# Fitting an antibody to a cyclin-like domain

How should an antibody cover a surface where greasy side chains lie among charged and polar ones? Burying nonpolar groups is generally favorable, but a polar group stripped of water needs a new partner. The target here is a cyclin-like domain-containing protein from Glomeromycetes, and the site combines helices and loops. All structures and binding outcomes below come from computation, not measurement.

Target sequence: MSCSVIRGDNVLGGDALMSFTAGSCDSVLKCSRRSIGNASLPNLLQFIRDVTTRSRVSKMTMVVGLIYVDRLKKNLPSSARGDFDTPYKIFLSAILVASKYLSDHSLQNRTIADITNGLYTNKDVNTMERSFLGLLKYDLWVGSDEFDSFLEEHRIELDIDVNWTGDEKA

Starting antibody Fv: VH: QVQLQQPGAELVMPGASVKLSCKASGYSLTGTSTHWVKQRPGEGLEWIGEISAEFGIINDNQKFKGKATLTVDKSSSTAYMQLSSLTSEDSAVYYCARNYNDDNEYIPLAYWGQGTSVTVSS VL: DIQMTQSPSSLSASLGGKVTITCKASQDVGDYLAWYQHKPGKGPRLLIHYANILQPGIPSRFSGSGSGRDYSFSISNLEPVDIATYYCLQNYRLYTFGAGTKLELK

A model of the two together, with the target as the first chain:
């Protein structure tokens, strides 16, 4: 990747965030690629772009969601397995929970159903949220040190500039 | 409240397979993970694995890799564990259990079935 | 893999007495530790989760304590109904039971 993508506010920086998010969600565990309905599911990167654009979820919410995805990955053994759409559900659940943690009101359960064009119903999204919280054992707190460390660890890959405000919620 | 229904006993032949069931009543499988636990006569409890119905995530104890296969049927609120290539070492009571996962609270293995006694005949 | 060392393996005590059971984890489990009672012919029963939080309906004579790697479970004012096997469970990373402690009354 060229040095020109290091800037946090450029189009490549925004696209870099989406690419990193897709990679993170896809790398949590090995997932089956076979599906009866796989033809109706867009590719993961495009799905993330569509949801993020339509929801207008903040970059800070995306980063907190990525921290939650990282926690999920660390909670799972290398032998863990998922289904073909598990990465999509991980993404949706992570940003939804992060959105509520940060009081980012751009994303609500019913909004996700609309944004996904009925791929997931409100009931599906409510169940995803509850299941994701359980998988994290409700360990949701993110301090400024952890947030800043995550950004620094992935500085080149993310190329974003966000200020931590999560302590106001605690 | 939550009830987990398991058949009381299974008598099976060595080398065969058996599929154990755990039917939840009073609430759906999709909001929590279902766990399976083994206890041989005179021995302690041993965690086999868990399955999250909503995400399709399966976590297994490495000891049971290739022995136990976990599945769910969301429509019937039933979790299954298939034990393959049965030997006398597999004769045990097998419990299913579920977490409490609501109201910002996670409680591990809060609900238990009564167990299925599997006997592998000689 | 997190190992749980539970002590003692068996225990005899008098009615009205007090017993203490310990579990030591191979690493810090962040208070993600639970205690279960198991009687023959029944499913296990959760007593305590998160090291020291007593489940509703469990008598206050049961208690849990500890942190990090070292956890204790106590029963005071022992009653005949307390005859059982007791297990700790860590749920920090996957799930690991202790080997169990069989409690008998003298």
């Amino acid at each position: 990747m060229s040095c020109s993508v290091i800037r946090g506010d450029n189009v490549l920086g925004g696209d870099a965030l989406m690419s990193f998010t897709a990679g993170s969600c896809d790398s949590v565990l090995k997932c089956s690629r076979r599906s009866i309905g796989n033809a109706s599911l867009p590719n993961l990167l495009q799905f993330i772009r569509d949801v993020t654009t339509r929801s207008r979820v903040s970059k800070m919410t995306m980063v907190v969601g990525l921290i939650y995805v990282d926690r999920l990955k660390k909670n799972l053994p290398s032998s863990a397995r998922g289904d073909f759409d598990t990465p999509y559900k991980i993404f949706l659940s992570a940003i939804l929970v992060a959105s509520k943690y940060l009081s980012d009101h751009s994303l609500q359960n019913r909004t996700i159903a609309d944004i996904t064009n009925g791929l997931y119903t409100n009931k599906d999204v409510n169940t995803m949220e509850r299941s994701f919280l359980g998988l994290l054992k409700y360990d949701l707190w993110v301090g400024s040190d952890e947030f800043d460390s995550f950004l620094e660890e992935h500085r080149i890959e993310l190329d974003i500039d966000v200020n931590w405000t999560g302590d106001e919620k605690a | 409240q939550v009830q987990l229904q398991q058949p009381g006993a299974e008598l099976v032949m060595p080398g065969a397979s058996v599929k154990l069931s755990c039917k939840a009543s009073g609430y759906s499988l999709t909001g929590t993970s279902t766990h399976w636990v083994k206890q041989r006569p005179g021995e302690g409890l041993e965690w086999i694995g868990e399955i999250s119905a909503e995400f399709g995530i399966i976590n297994d104890n490495q000891k049971f890799k290739g022995k136990a296969t976990l599945t769910v049927d969301k429509s019937s609120s039933t979790a299954y564990m298939q034990l393959s290539s049965l030997t006398s070492e597999d004769s045990a009571v097998y419990y299913c259990a579920r977490n409490y996962n609501d109201d910002n609270e996670y409680i591990p293995l809060a609900y238990w079935g009564q167990g299925t006694s599997v006997t592998v005949s000689s | 893999d997190i190992q749980m060392t539970q002590s003692p393996s068996s225990l005899s005590a008098s009615l009205g007495g007090k017993v203490t059971i310990t579990c030591k984890a191979s690493q810090d489990v962040g208070d993600y530790l639970a205690w279960y009672q198991h009687k023959p012919g029944k499913g296990p029963r959760l007593l305590i989760h998160y090291a020291n939080i007593l489940q509703p309906g469990i008598p206050s004579r049961f208690s849990g304590s500890g942190s990090g790697r070292d956890y204790s479970f106590s029963i005071s004012n022992l009653e005949p109904v307390d005859i059982a096997t007791y297990y700790c469970l860590q749920n920090y990373r996957l799930y690991t039971f202790g080997a169990g402690t069989k409690l008998e009354l003298k």

HC and LC denote the antibody's heavy and light chains, each numbered sequentially. Every mutant is made from, and compared with, the best design so far, called the template.

## The heavy-chain loops, from target K89 to Y138

HC E105, in CDR-H3, only grazes target Y138. What does HC E105Y do?

Result: A large predicted loss. The new residue's backbone hydrogen-bonds to target Y138, but HC N101 and N104 lose their contacts with it. The bulky ring may rearrange the loop.

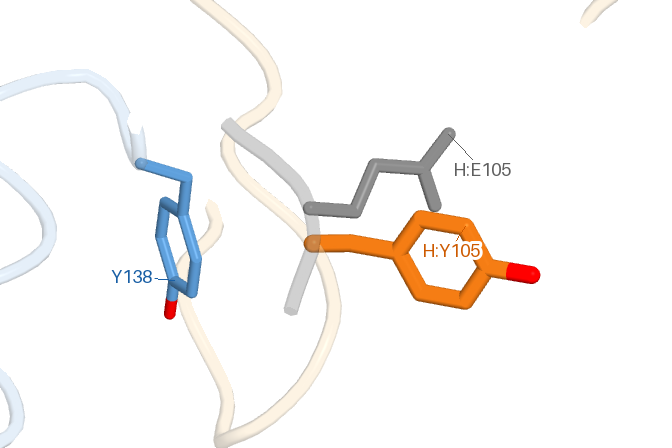
HC E105Y beside target Y138, with the old side chain gray, the new one orange and target residues blue. Each close-up shows one of several predicted models, with close polar atoms joined by dashes; a bond that most other predictions lack is treated as absent in the text.

HC E54, in CDR-H2, forms a salt bridge and a backbone hydrogen bond with target K89 and rests against target T127, M128 and S131. How does HC E54T compare?

Result: Predicted binding is essentially unchanged, and the template stays. Threonine keeps the backbone bond and the packing, suggesting that the salt bridge adds little net benefit.

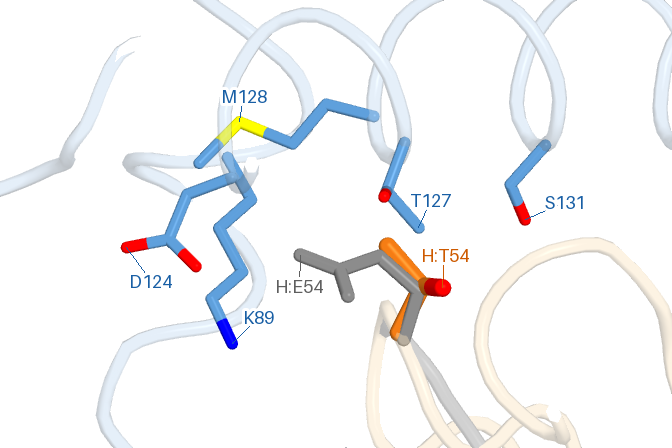
HC E54T with target K89, D124, T127, M128 and S131.

HC N101, in CDR-H3, hydrogen-bonds to target Y138 and the backbone of target R130. What follows from HC N101L?

Result: Predicted binding is improved, and this mutant becomes the template. Leucine lies against target R130, G134 and Y138, while HC T30 and G31 gain backbone bonds to target R130 and S131, respectively. Glycine leaves room on a helix face, which a nonpolar side chain probably fills better than an amide.

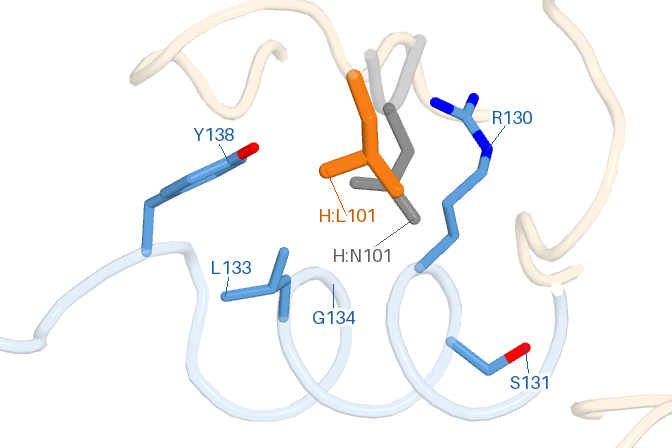
HC N101L with target R130, S131, L133, G134 and Y138.

HC E54 now lacks its salt bridge and sits near the like charge of target D124. HC Y106, in CDR-H3, covers target G134, K137 and Y138. What happens with HC E54I and HC Y106F together?

Result: The pair is expected to enhance affinity, and both edits enter the template. Isoleucine keeps the backbone bond to target K89 and packs against T127 and M128, phenylalanine keeps tyrosine's contacts, and HC S52 gains a hydrogen bond to target S131. Less polar surfaces may suit these patches, though neither edit can be credited alone. Charge removal is unlikely to be the whole explanation, since HC E54T made little difference earlier.

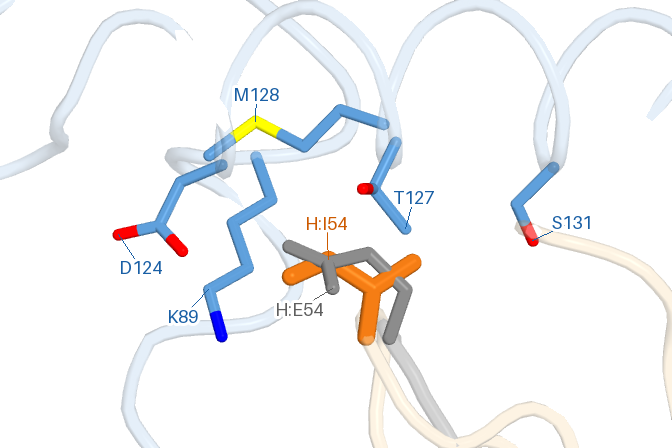
HC E54I with target K89, D124, T127, M128 and S131.

HC F106 rests on target G134, K137 and Y138. How does the larger ring of HC F106W fare?

Result: Predicted binding is sharply reduced. Tryptophan adds a hydrogen bond to the target G134 backbone, and HC D103 forms a salt bridge with target R130, but HC S28 and T30 lose their backbone bonds to that arginine. The extra bulk plausibly shifts how the antibody sits.

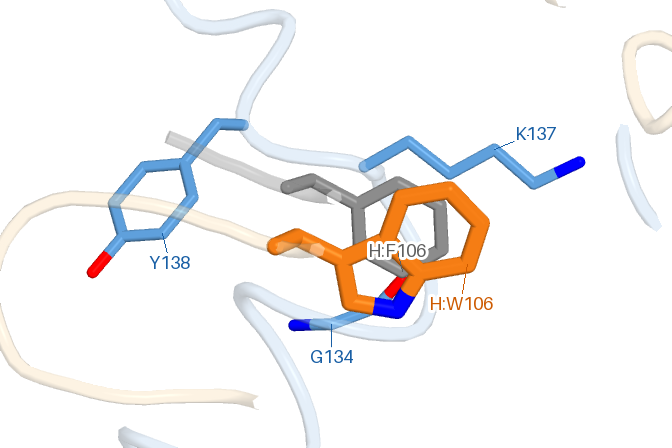
HC F106W with target G134, K137 and Y138.

HC S33, in CDR-H1, just brushes target L135. What is the effect of HC S33P?

Result: A large predicted loss, with no reliable bound structure from which to read contacts. Proline restricts the backbone and removes its amide hydrogen, so it may distort the loop.

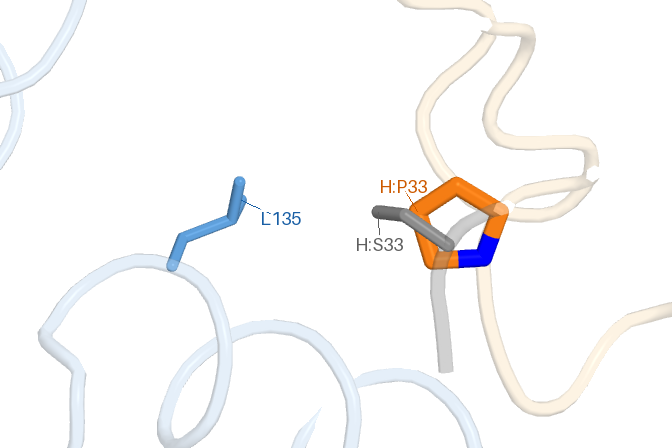
HC S33P near target L135.

## Around target P77 and S131

HC N59, in CDR-H2, touches target P77. What does HC N59L change?

Result: Predicted binding stays about level, so the edit is not kept. Leucine reaches target L76 and A80 as well as P77, but wider contact with this loop apparently brings little benefit.

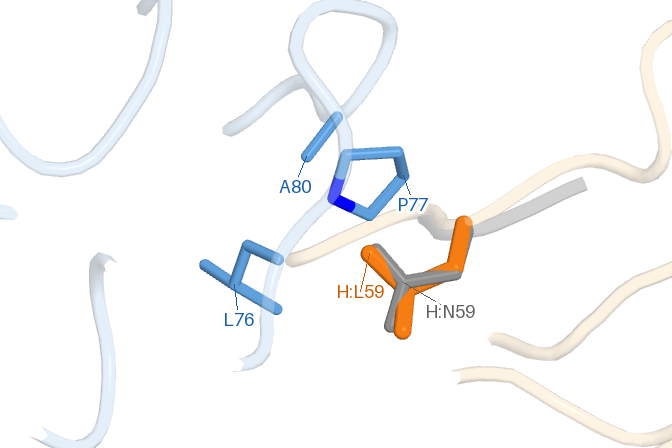
HC N59L with target L76, P77 and A80.

HC S52, in CDR-H2, hydrogen-bonds to target S131. What comes of HC S52D?

Result: This edit is expected to reduce affinity. Aspartate preserves the hydrogen bond, so the likely cost is partly burying a charge with no positive partner.

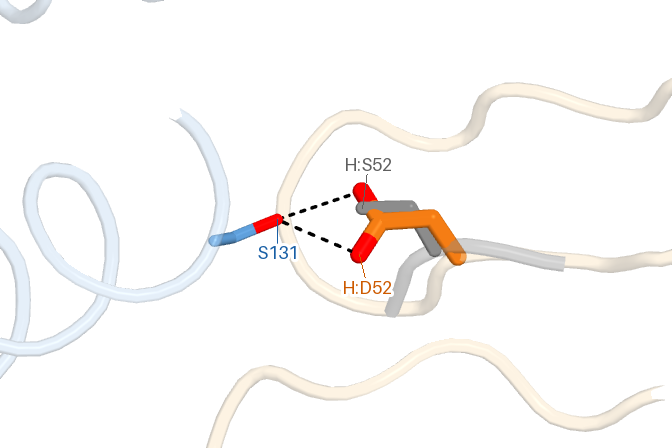
HC S52D with target S131.

LC L94, in CDR-L3, leans on target P77. How does LC L94T perform?

Result: A predicted gain, carried into the template. Threonine touches the same proline, so the contacts do not explain the difference. A smaller, more polar side chain may simply suit this spot.

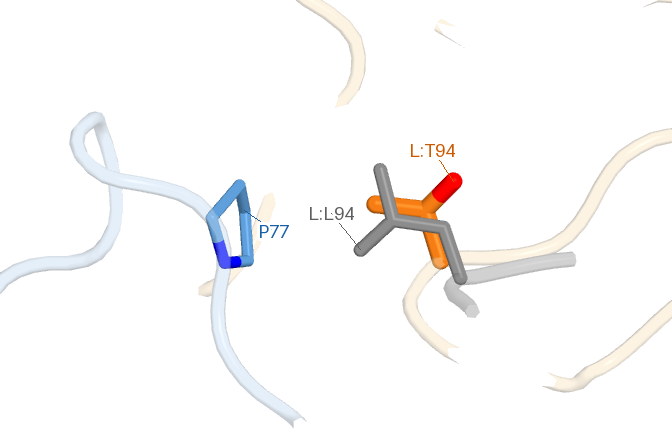
LC L94T with target P77.

## CDR-H1 and the neighboring loops

HC S28 and G31 make backbone hydrogen bonds to target R130 and S131, respectively. What about HC S28N combined with HC G31A?

Result: Predicted binding is reduced. Alanine touches target R130, but both bonds disappear, as do the contacts of HC T30 with target T127 and R130. The loop may be displaced from the helix, and either edit could be responsible.

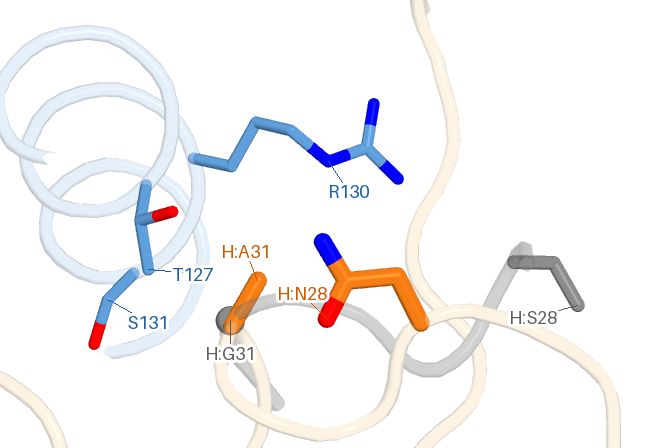
HC S28N and G31A with target T127, R130 and S131.

HC D103, in CDR-H3, bonds to target Y138 through its backbone. What happens with HC D103G?

Result: No clear predicted gain or loss, and the template stands. Glycine makes the same bond, which needs no side chain.

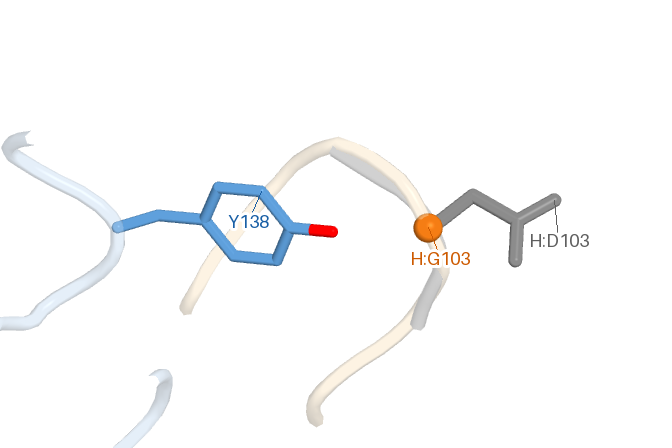
HC D103G with target Y138.

LC D31, in CDR-L1, has no lasting contact with the target. What does reversing its charge with LC D31K do?

Result: Predicted binding is about the same, and the edit is left out. Lysine also finds no steady partner, so charge here probably matters little.

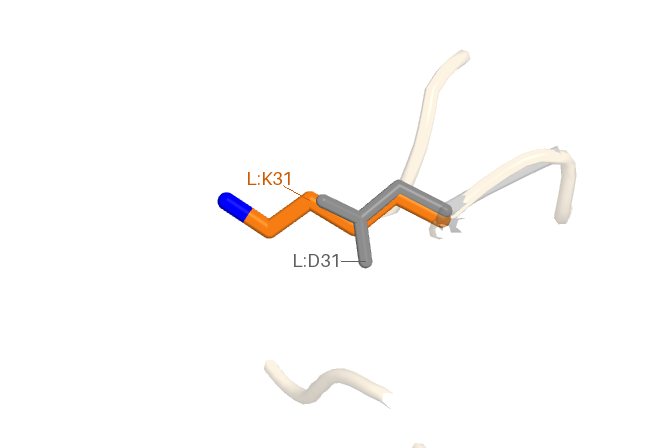
LC D31K, with no target residue close enough to draw.

HC N104, in CDR-H3, only skims target Y138. How does HC N104G compare?

Result: Expected affinity hardly moves, leaving the template as it is. Glycine's contact is equally faint, suggesting that the amide contributes little.

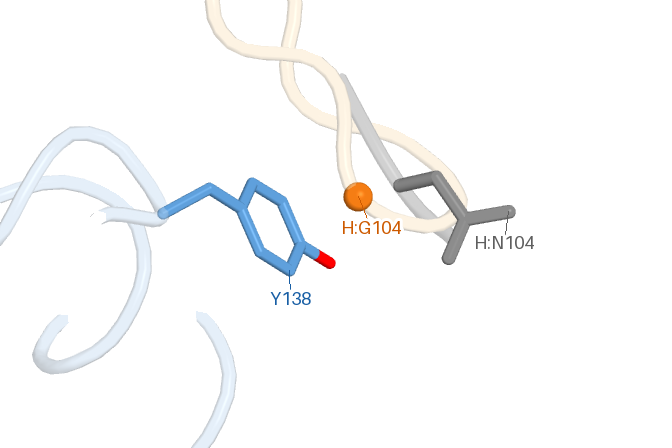
HC N104G near target Y138.

HC S33 now has no stable target contact, while LC R93, in CDR-L3, hydrogen-bonds to the target K74 backbone and packs against target N75. What do HC S33P and LC R93G do together?

Result: The pair is expected to reduce affinity greatly. Glycine gives up arginine's bond and only grazes target N75 and K137, proline makes no steady contact, and HC S28 and T30 lose their bonds to target R130. HC S33P alone already gave a large predicted loss, so the share of LC R93G is uncertain.

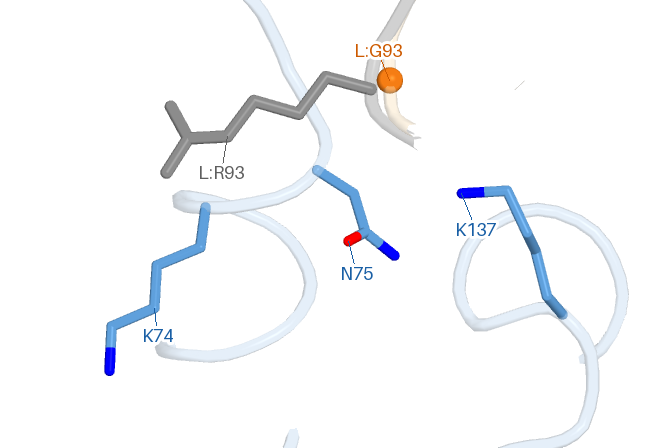
LC R93G with target K74, N75 and K137.

## The whole interface

The best design carries HC E54I, N101L and Y106F with LC L94T. It shows a large predicted gain over the start, and its interface is modelled with confidence.

Final sequence: VH: QVQLQQPGAELVMPGASVKLSCKASGYSLTGTSTHWVKQRPGEGLEWIGEISAIFGIINDNQKFKGKATLTVDKSSSTAYMQLSSLTSEDSAVYYCARNYLDDNEFIPLAYWGQGTSVTVSS VL: DIQMTQSPSSLSASLGGKVTITCKASQDVGDYLAWYQHKPGKGPRLLIHYANILQPGIPSRFSGSGSGRDYSFSISNLEPVDIATYYCLQNYRTYTFGAGTKLELK

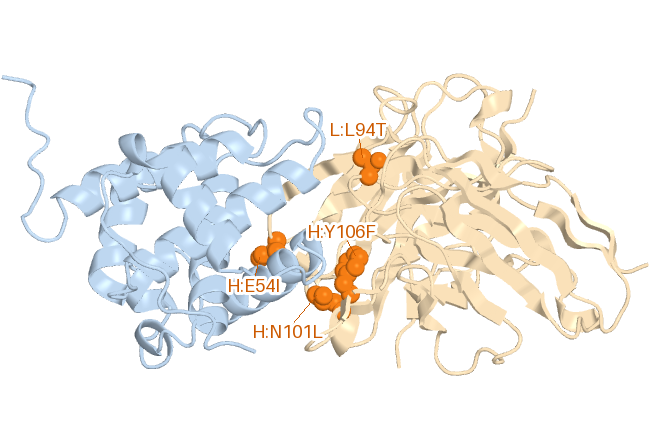
The final complex, with the target pale blue, the antibody pale orange and changed side chains as orange spheres.

The predictions favor nonpolar cover along the target helix from T127 to L135 and the loop just beyond it: leucine at HC 101 and, as tested together, isoleucine at HC 54 and phenylalanine at HC 106. HC F55, never varied, packs broadly between this helix and target K89, I90 and S93. Near target P77, threonine is preferred to leucine at LC 94.

Hydrogen bonds complete the modelled interface, from CDR-H1 to target R130 and S131, HC S52 to target S131, the CDR-H3 backbone to target Y138, and LC R93 to target K74. Target R81 pairs with the HC I58 backbone and forms a salt bridge with HC D60.

The predictions favor keeping HC 52 small and neutral and leaving CDR-H1 as it is. They argue against proline at HC 33, tyrosine at HC 105 and tryptophan at HC 106, even where a bulkier residue offers a new hydrogen bond.